Target, a bacterial sensory transduction regulator (possibly one domain of it): MGILTEMVKGYFEANNWEYECSPTEEGLFLAGIEAENTEFDVVIHADDDINQITCFCIHQDTVPEEKLNDVAEYMTRVNFSNVFVAYDMDFDDGEIRMRASMNLADMKPTPDMLDTLIQNTLSLADIYYPGLIAVLEDESSPKEALDECLSKMGDMVDEDEE
Starting binder, a 72-residue minibinder: MREFKMKAFSDERRQRILRKFAKLEARFLEAQMERIRQGDPDPDDNPEFRALMDELHEVHAHLFELDEEDAQ

The two are predicted to dock like this:
């Protein structure tokens, strides 16, 4: 078991997160997490061969065929608005996830780096969730949905502070 | 104060997630086998190709087990 895999296991155990491992893919951890706005299936992939760790927050909702383009626009607008996480969507089944990864090259990871990766991915996925639902339910255009999420965050739309 | 609470994983969602990751792994293995096939006139005698084939068989067996569990 590699260093990244052991650290992810230690992180889950230290935080009392129950997790499951893939029976065939080493370093793939699964956990269910409830956040303020929604629930996620969280997948952590620790790849010790290339010293990379990826966090996926997989949404419970799936996108129906007729909404794929609108949701893709919303997701693209979200992705352009931040530098840490990215939405992904599987066009074949409508699965939506928020993804972030960290490649350490030759550096040793720290628990704080892992915590930041996981917490930021979860938090941003939860923050953008109401906009995703607004697009899915035809309540807002993709642009309006993003603007509303940014307004609720407060700091991201206030350019007067500087 | 950020609060995230553990939630029980439904068996259905766990199976779906594992299946998707296993399918991606199978596609990656198949692509590597095809790369060798294009560059090696005797791929069946290539140890790397045979190792990939053994891994692919294991992934396919896991996919079959996941399909059986979903049928229940």
């Amino acid at each position: 078991m590699g260093i990244l895999t052991e650290m992810v296991k230690g992180y889950f155990e230290a935080n009392n997160w129950e997790y499951e491992c893939s029976p065939t893919e080493e370093g793939l951890f699964l956990a269910g997490i409830e956040a303020e706005n929604t629930e996620f299936d969280v997948v952590i992939h620790a790849d010790d061969d290339i010293n990379q760790i990826t966090c996926f927050c997989i949404h419970q909702d799936t996108v129906p065929e007729e909404k794929l383009n609108d949701v893709a626009e919303y997701m693209t607008r979200v992705n352009f608005s931040n530098v840490f996480v990215a939405y992904d969507m599987d066009f074949d089944d409508g699965e939506i996830r928020m993804r972030a990864s960290m490649n350490l090259a030759d550096m040793k990871p720290t628990p704080d780096m892992l915590d930041t990766l996981i917490q930021n991915t979860l938090s941003l996925a939860d923050i953008y969730y109401p906009g995703l639902i607004a697009v899915l339910e035809d309540e807002s255009s993709p642009k309006e949905a993003l603007d509303e999420c940014l307004s609720k965050m407060g700091d991201m739309v206030d350019e007067d502070e500087e | 104060m950020r609060e995230f609470k553990m939630k029980a994983f439904s068996d259905e969602r766990r199976q779906r997630i594992l299946r998707k990751f296993a399918k991606l792994e199978a596609r990656f293995l198949e692509a590597q086998m095809e790369r060798i096939r294009q560059g090696d006139p005797d791929p069946d005698d290539n140890p790397e190709f045979r190792a990939l084939m053994d891994e692919l068989h294991e992934v396919h067996a896991h996919l079959f087990e996941l399909d059986e569990e979903d049928a229940q």

The site on the target combined a greasy strand surface with a strongly acidic surround. Leu28, Leu30, Ala31, Val43, Phe56 and Ile58 supplied the nonpolar part, and Glu39, Asp41, Asp90, Asp93 and Glu95 the charge. A loop from Asn16 to Glu25 formed one edge; a helix carrying Gln119, Leu122 and Ser123 formed another.

The starting binder met this site in two ways. Its N-terminal loop ran beside a target strand, where Lys5 and Lys7 made backbone-to-backbone hydrogen bonds with target Glu34 and Gly32. Its first helix placed Ile17 and Phe21 on the nonpolar surface and Arg13, Arg16 and Lys20 near the acids. No binding experiment was performed: the structures, and every effect on binding described here, are a model's predictions. Each design below carried mutations made on the current lead, the best-ranked sequence so far.

### Lys7Ala and Leu18Phe

The first design, Lys7Ala with Leu18Phe, ranked better than the starting binder and became the current lead. In the N-terminal loop, Lys7 had formed a salt bridge with target Glu39; Ala7 lost it but kept the backbone pairing with Gly32. On helix 1, Leu18 had touched target Ser22 and Leu30, whereas Phe18 also reached Glu20, Cys21 and Leu28. The larger aromatic surface may have outweighed the lost charge pair, though the two mutations were not separated.

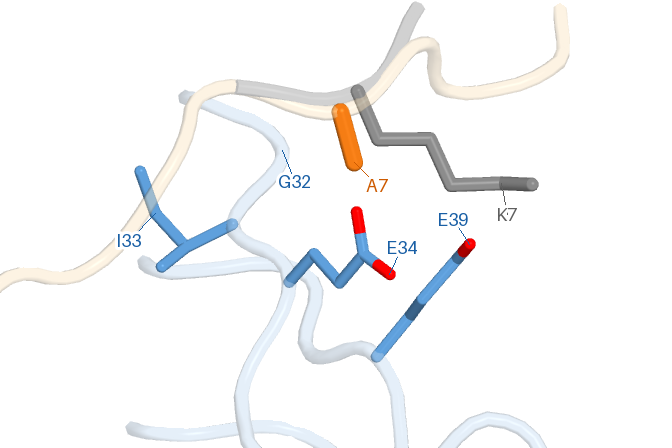
Close-up of Lys7Ala, with the old side chain in gray, the new one in orange and target residues Gly32, Ile33, Glu34 and Glu39 in blue. Throughout, dashed lines are the polar contacts of just the one model drawn; the text follows the consensus of the predictions, so the two can differ.

### Met1Ser and Met6Thr

Met1Ser with Met6Thr left predicted binding essentially unchanged, so the current lead stayed in place. Neither residue 1 side chain had a firm partner on the target. At position 6, in the loop, Met had lain against target Trp17 and Glu18; Thr6 gave up the tryptophan but hydrogen-bonded to the backbone of Glu18. One kind of contact probably offset the other.

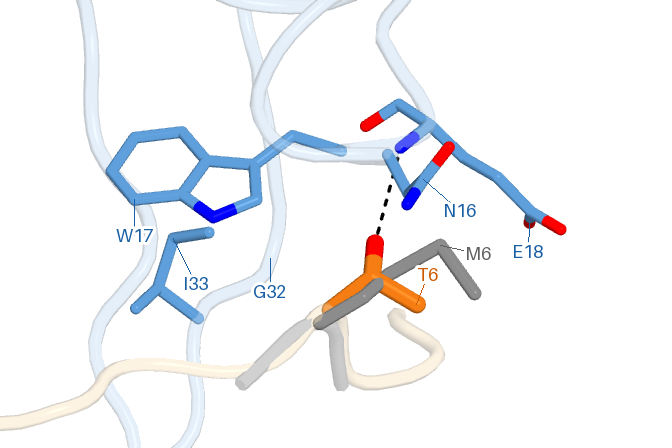
Close-up of Met6Thr beside target residues Asn16, Trp17, Glu18, Gly32 and Ile33.

### Phe9Met and Lys20Met

Phe9Met combined with Lys20Met ranked worse, and the lead was retained. Met9, at the end of the loop, covered the same target residues as Phe9: Glu20, Leu30 and Ala31. The clearer change was on helix 1, where Lys20 had bridged target Asp90, Asp93 and Glu95. Met20 touched Ile58 instead. Losing a positive charge among three acids is a plausible cause, but the pair was tested only together.

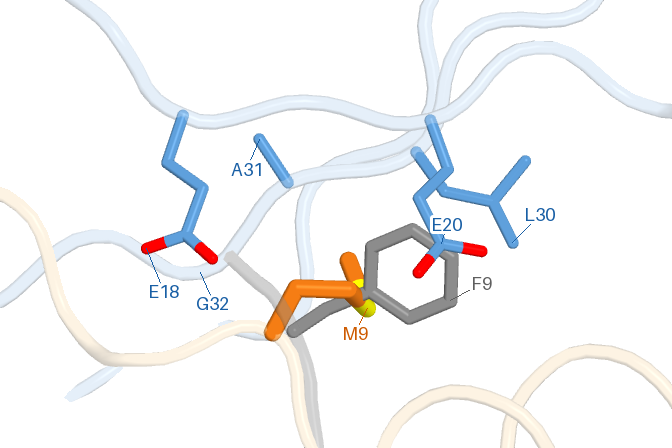
Close-up of Phe9Met, the old binder laid onto the new pose, with target residues Glu18, Glu20, Leu30, Ala31 and Gly32.

### Phe21Leu and Glu25Ser

Phe21Leu and Glu25Ser, both on helix 1, gave a predicted loss; neither was carried forward. Phe21 had filled a nonpolar patch of target Leu28, Val43 and Phe56, and the smaller Leu21 no longer reached Phe56. Binder Glu25 had hydrogen-bonded to target Thr24 while sitting uncomfortably near the like charge of target Glu25. Ser25 removed that clash of charges but found no steady contact of its own.

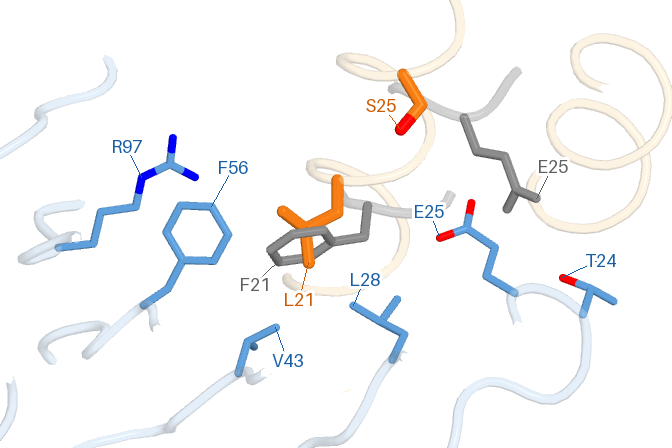
Close-up of Phe21Leu and Glu25Ser with target residues Thr24, Glu25, Leu28, Val43, Phe56 and Arg97.

### Arg13Val and Ile17Ser

The next pair, Arg13Val and Ile17Ser, was inferior by the score, and the lead did not change. Arg13, near the start of helix 1, had paired its charge with target Asp41; Val13 still touched Asp41 but could not form a salt bridge. One turn along, Ile17 had rested on Asp41 and Ile58, while the small, polar Ser17 made only slight contact with Val43 and Ile58. Both a charge pair and nonpolar cover were therefore lost, in unknown proportions.

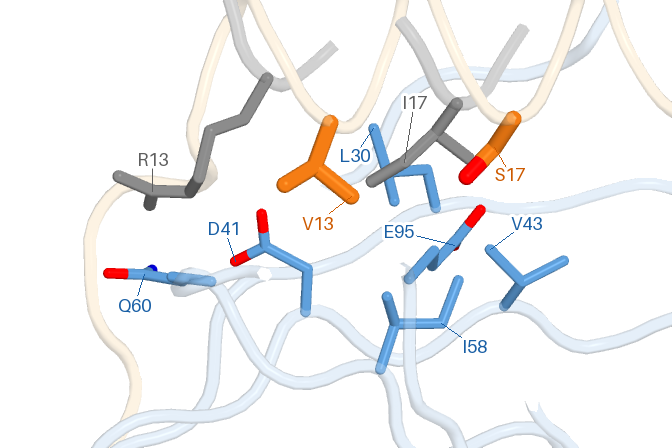
Close-up of Arg13Val and Ile17Ser with target residues Leu30, Asp41, Val43, Ile58, Gln60 and Glu95.

### Phe4Tyr and Lys20Glu

Phe4Tyr with Lys20Glu was predicted to be damaging and was set aside. In the loop, Phe4 had nestled among target Ile33, Ala35, Gln119, Leu122 and Ser123; Tyr4 kept only Ile33, Ala35 and Leu122. On helix 1, Lys20Glu replaced salt bridges to Asp90, Asp93 and Glu95 with a negative charge close to Asp90. Repulsion there is a likely contributor, though the share due to Tyr4 is unknown.

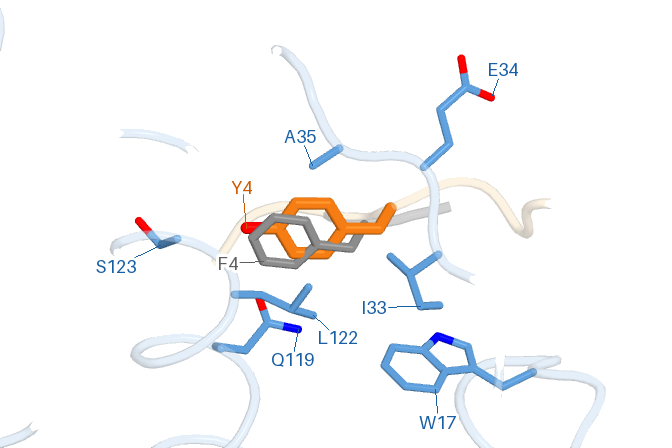
Close-up of Phe4Tyr with target residues Trp17, Ile33, Glu34, Ala35, Gln119, Leu122 and Ser123.

### Leu24Arg and His62Tyr

With Leu24Arg and His62Tyr, predicted binding improved, and this design became the current lead. Leu24, on helix 1, had no steady partner; Arg24 formed a salt bridge with target Glu25. On helix 2, Tyr62 occupied the same place as His62, against target Pro23 and Thr24. The new charge pair is the more visible change, but the contribution of Tyr62 cannot be excluded.

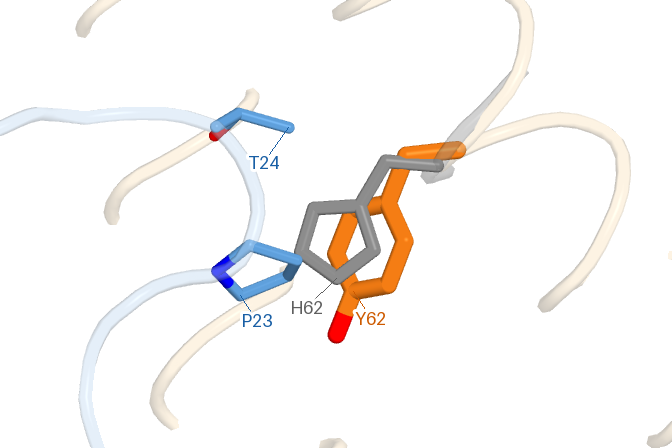
Close-up of His62Tyr against target residues Pro23 and Thr24.

### Phe4Met and Arg24Met

Phe4Met together with Arg24Met ranked worse, leaving the lead as it was. Met4 held on to target Ile33 and Leu122 but dropped Ala35, Gln119 and Ser123, all of which Phe4 had touched. Met24 could not replace the salt bridge from Arg24 to target Glu25 and had no steady contact. The loss fits weaker packing at one site and a missing charge pair at the other.

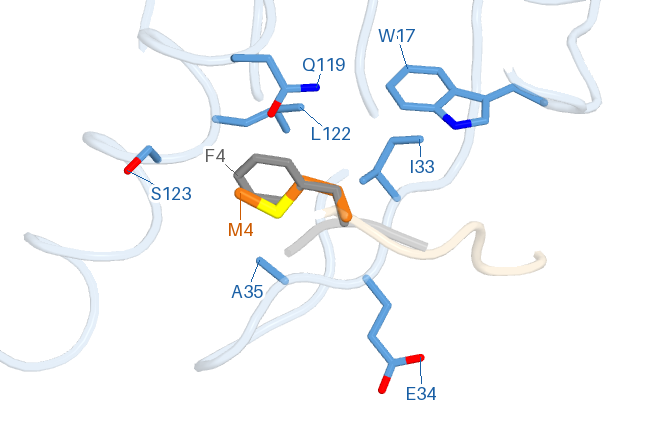
Close-up of Phe4Met with target residues Trp17, Ile33, Glu34, Ala35, Gln119, Leu122 and Ser123.

### Phe9Tyr and Phe21Ile

Phe9Tyr and Phe21Ile brought a predicted loss, and the lead was kept. Tyr9 stayed against target Leu30, Ala31 and Gly32 but left Glu20. On helix 1, Ile21 touched only Leu28, where Phe21 had also covered Val43 and Phe56. The reduced nonpolar cover at position 21 offers the simpler explanation, without clearing Tyr9.

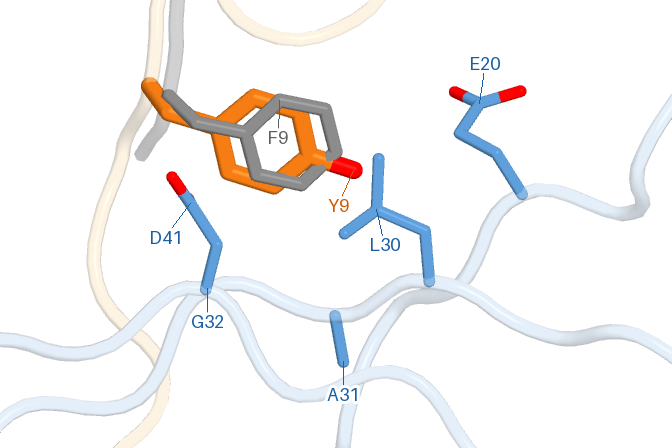
Close-up of Phe9Tyr with target residues Glu20, Leu30, Ala31, Gly32 and Asp41.

### Arg2Lys and Met6His

Arg2Lys with Met6His was predicted to be tolerated, ranking about level with the lead, which was not replaced. Lys2 preserved the positive charge at the start of the loop and made only glancing contacts, including target Glu36 and Gln119. His6 lay against Trp17 and Glu18 just as Met6 had. With charge conserved at one position and contacts at the other, little difference would be expected.

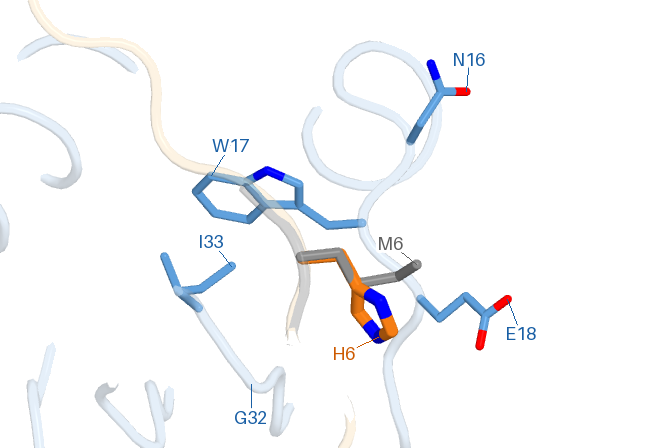
Close-up of Met6His with target residues Asn16, Trp17, Glu18, Gly32 and Ile33.

### Phe4Leu and Phe18Thr

Phe4Leu plus Phe18Thr ranked worse and went no further. Leu4 lost target Ala35 and Ser123, although it gained Trp17 and retained Ile33, Gln119 and Leu122. The change on helix 1 was more drastic: Phe18 had covered the target from Glu20 to Pro23 as well as Leu28 and Leu30, and Thr18 touched Leu30 alone. A small, polar side chain probably left much of that surface open.

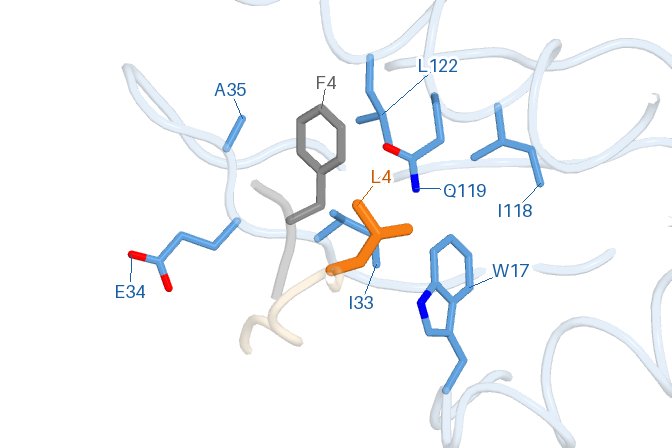
Close-up of Phe4Leu with target residues Trp17, Ile33, Glu34, Ala35, Ile118, Gln119 and Leu122.

### Met6Ser and Arg16Tyr

Met6Ser and Arg16Tyr made a design superior by the score, and it took over as the current lead. Ser6 exchanged the contacts of Met6 with target Trp17 and Glu18 for a hydrogen bond to the backbone of Glu18. On helix 1, Arg16 had only grazed Asp41 and Glu95 in the previous lead, whereas Tyr16 hydrogen-bonded to Asp93 and Glu95. These new polar contacts may explain the gain, which belongs to the pair.

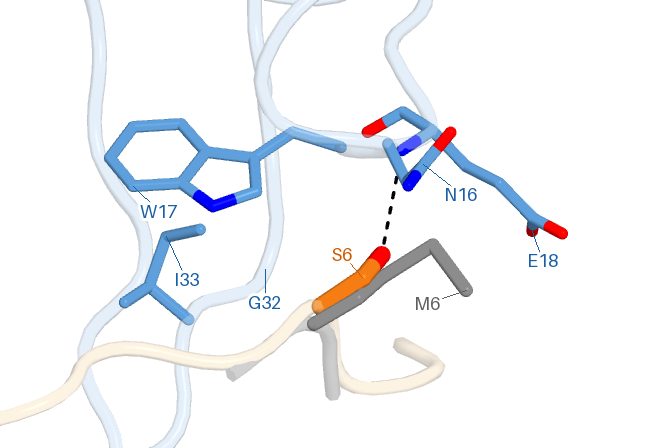
Close-up of Met6Ser with target residues Asn16, Trp17, Glu18, Gly32 and Ile33.

### Arg13Leu and Phe18Met

Arg13Leu with Phe18Met ranked far worse, and the lead stood. Leu13 still touched target Asp41 and Gln60 but, being uncharged, lost the salt bridge with Asp41. Met18 kept Ser22 and Leu30 and gave up Glu20, Cys21 and Pro23. Placing a nonpolar side chain against an acid is a reasonable suspect for much of the damage, though the narrower reach of Met18 may have added to it.

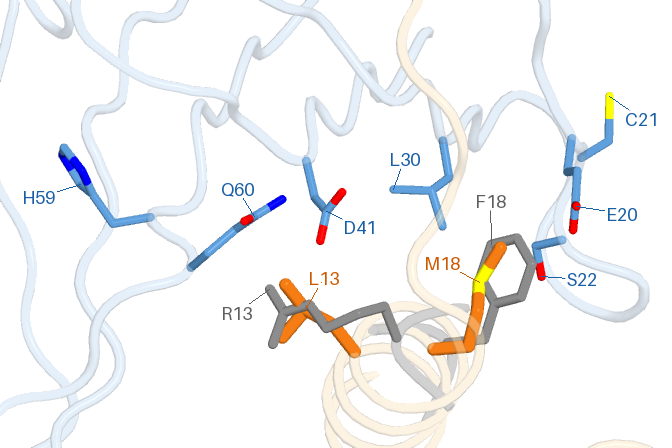
Close-up of Arg13Leu and Phe18Met with target residues Glu20, Cys21, Ser22, Leu30, Asp41, His59 and Gln60.

### Phe21Tyr and Glu25Ser

Phe21Tyr, tried with Glu25Ser, reduced predicted binding, so the lead was unchanged. Tyr21 remained on target Leu28, Val43 and Phe56 and hydrogen-bonded to Arg97, but lost contact with Ile58. Ser25 dropped the hydrogen bond to Thr24 and made one to target Glu25 instead. The new hydrogen bonds evidently did not compensate in the model; adding a polar group to a nonpolar patch may have carried a cost.

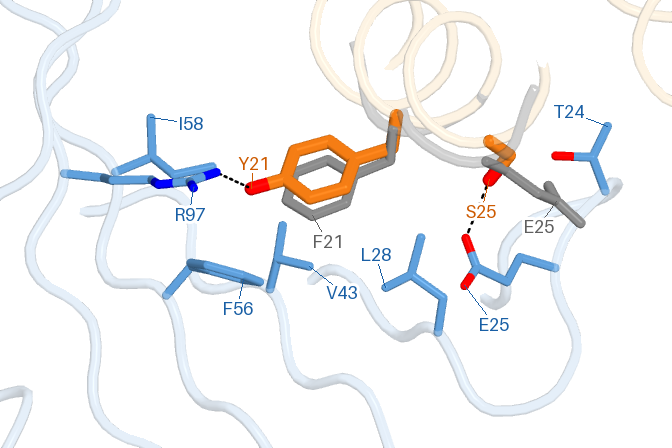
Close-up of Phe21Tyr and Glu25Ser with target residues Thr24, Glu25, Leu28, Val43, Phe56, Ile58 and Arg97.

### Arg2Asn and Phe21Tyr

Arg2Asn with a second test of Phe21Tyr was again inferior by the score, and the lead persisted. In this lead, Arg2 had formed salt bridges with target Glu36 and Asp126; the uncharged Asn2 barely met Ser123. Tyr21 behaved as before, gaining Arg97 and losing Ile58. Phe21Tyr had now ranked worse with two different partners, which strengthens the suspicion against it without isolating it.

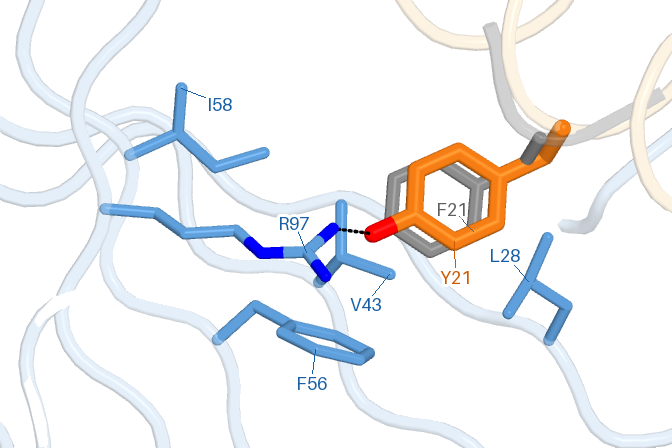
Close-up of Phe21Tyr with target residues Leu28, Val43, Phe56, Ile58 and Arg97.

### Arg13Tyr and Glu25Ser

Arg13Tyr and Glu25Ser produced a large predicted loss, and the lead was preserved. Tyr13 touched target Asp41 but could not supply the positive charge that Arg13 had paired with it, and contact with Gln60 disappeared. Ser25 again exchanged Thr24 for target Glu25. The missing charge at position 13 is the likelier main cause, since Glu25Ser had appeared in designs with milder losses.

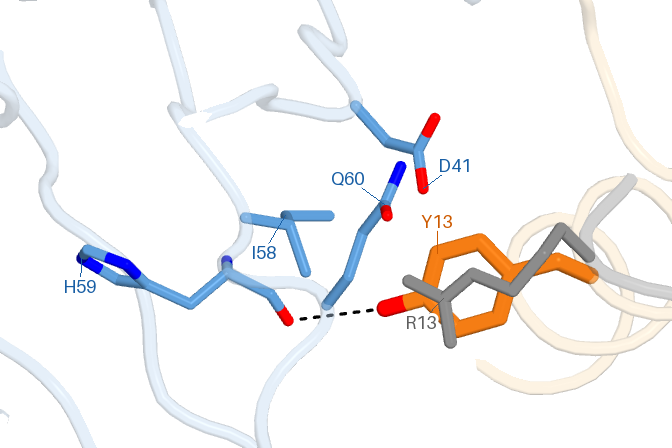
Close-up of Arg13Tyr with target residues Asp41, Ile58, His59 and Gln60.

### Met1Tyr and Ala7Tyr

Met1Tyr with Ala7Tyr ranked worse despite adding contacts, and the lead remained. Tyr1 lay on target Gln119. Tyr7 kept the backbone pairing with Gly32 and hydrogen-bonded to Asp41, Gln60 and the backbone of Phe40. Meanwhile, Phe4 lost Ser123 and Phe9 lost Glu20. The contacts do not clearly account for the result; bulky side chains may have disturbed their neighbors.

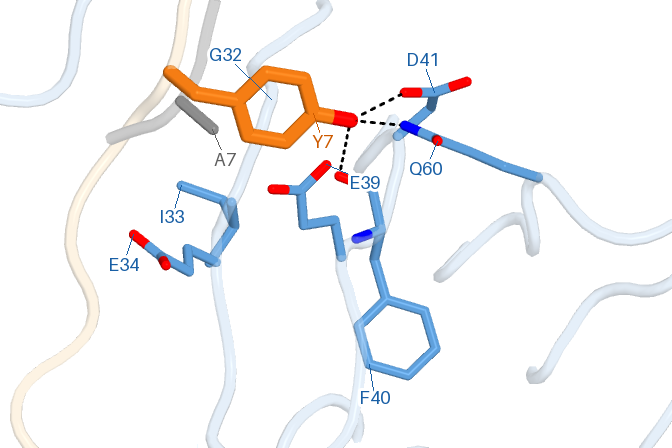
Close-up of Ala7Tyr with target residues Gly32, Ile33, Glu34, Glu39, Phe40, Asp41 and Gln60.

### Phe9Val and Glu25Gln

Phe9Val and Glu25Gln together were predicted to be advantageous, and the design became the current lead. Val9 only brushed target Leu30, Ala31, Gly32 and Asp41, a lighter touch than that of Phe9. Gln25 kept the hydrogen bond to Thr24, added one to that residue's backbone, and no longer placed a negative charge beside target Glu25. Relief of that repulsion plausibly helped, but the effect of Val9 remains unresolved.

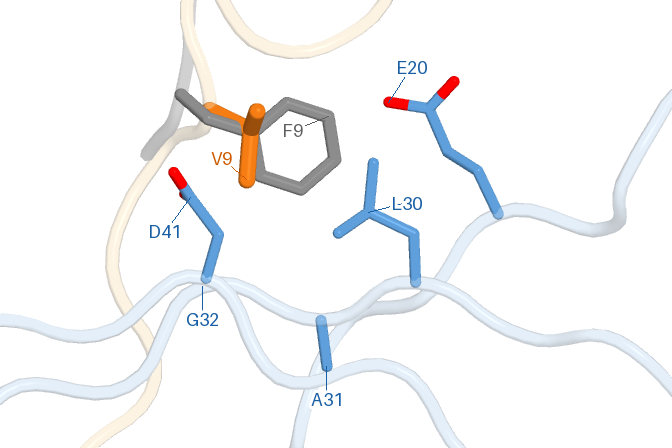
Close-up of Phe9Val with target residues Glu20, Leu30, Ala31, Gly32 and Asp41.

### The final design

The Phe9Val and Glu25Gln design was the best overall, and it ranked far better than the starting binder. It carried eight mutations: Met6Ser, Lys7Ala, Phe9Val, Arg16Tyr, Leu18Phe, Leu24Arg, Glu25Gln and His62Tyr.

Final binder: MREFKSAAVSDERRQYIFRKFAKRQARFLEAQMERIRQGDPDPDDNPEFRALMDELHEVHAYLFELDEEDAQ

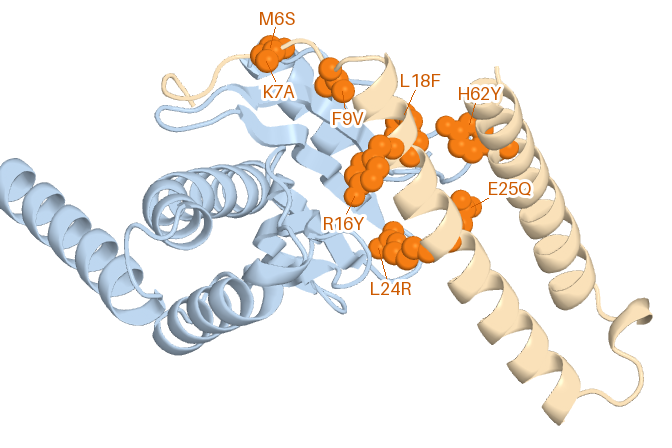
The whole final complex, with the target in pale blue, the binder in pale orange and the side chains that differ from the start as orange spheres.

### What this target wants from a binder

The predictions favored a binder with aromatic side chains over the nonpolar surface and positive charge facing the acids. Phe4 suited the pocket of target Ile33, Ala35 and Leu122: Tyr, Met and Leu all appeared in worse designs. Phe21 likewise outranked Leu, Ile and Tyr on Leu28, Val43 and Phe56. Phe18 covered the loop edge more fully than Thr or Met. All these comparisons involved paired mutations, so they are consistent rather than conclusive.

Arg13 was the clearest charged position. Val, Leu and Tyr each accompanied a loss, twice a large one, and all forfeited the salt bridge with target Asp41. Lys20, among Asp90, Asp93 and Glu95, should also stay positive, as Met and Glu both came with losses. Arg24 looked useful opposite target Glu25. At binder position 25, neutral Gln kept its hold on Thr24 and appeared in a gain, whereas Ser appeared only in losses.

The loop was more forgiving in places. Position 6 accepted Thr or His with little change, and Ser in an improved pair. Position 7 favored small Ala over Tyr while its backbone stayed paired with Gly32. At position 9, Val was part of a gain and Met and Tyr of losses, so a compact side chain may suffice. The things to avoid are uncharged residues opposite Asp41, negative charge near the acidic cluster, and small or polar replacements on the nonpolar patch. Extra contacts alone did not guarantee a better predicted rank.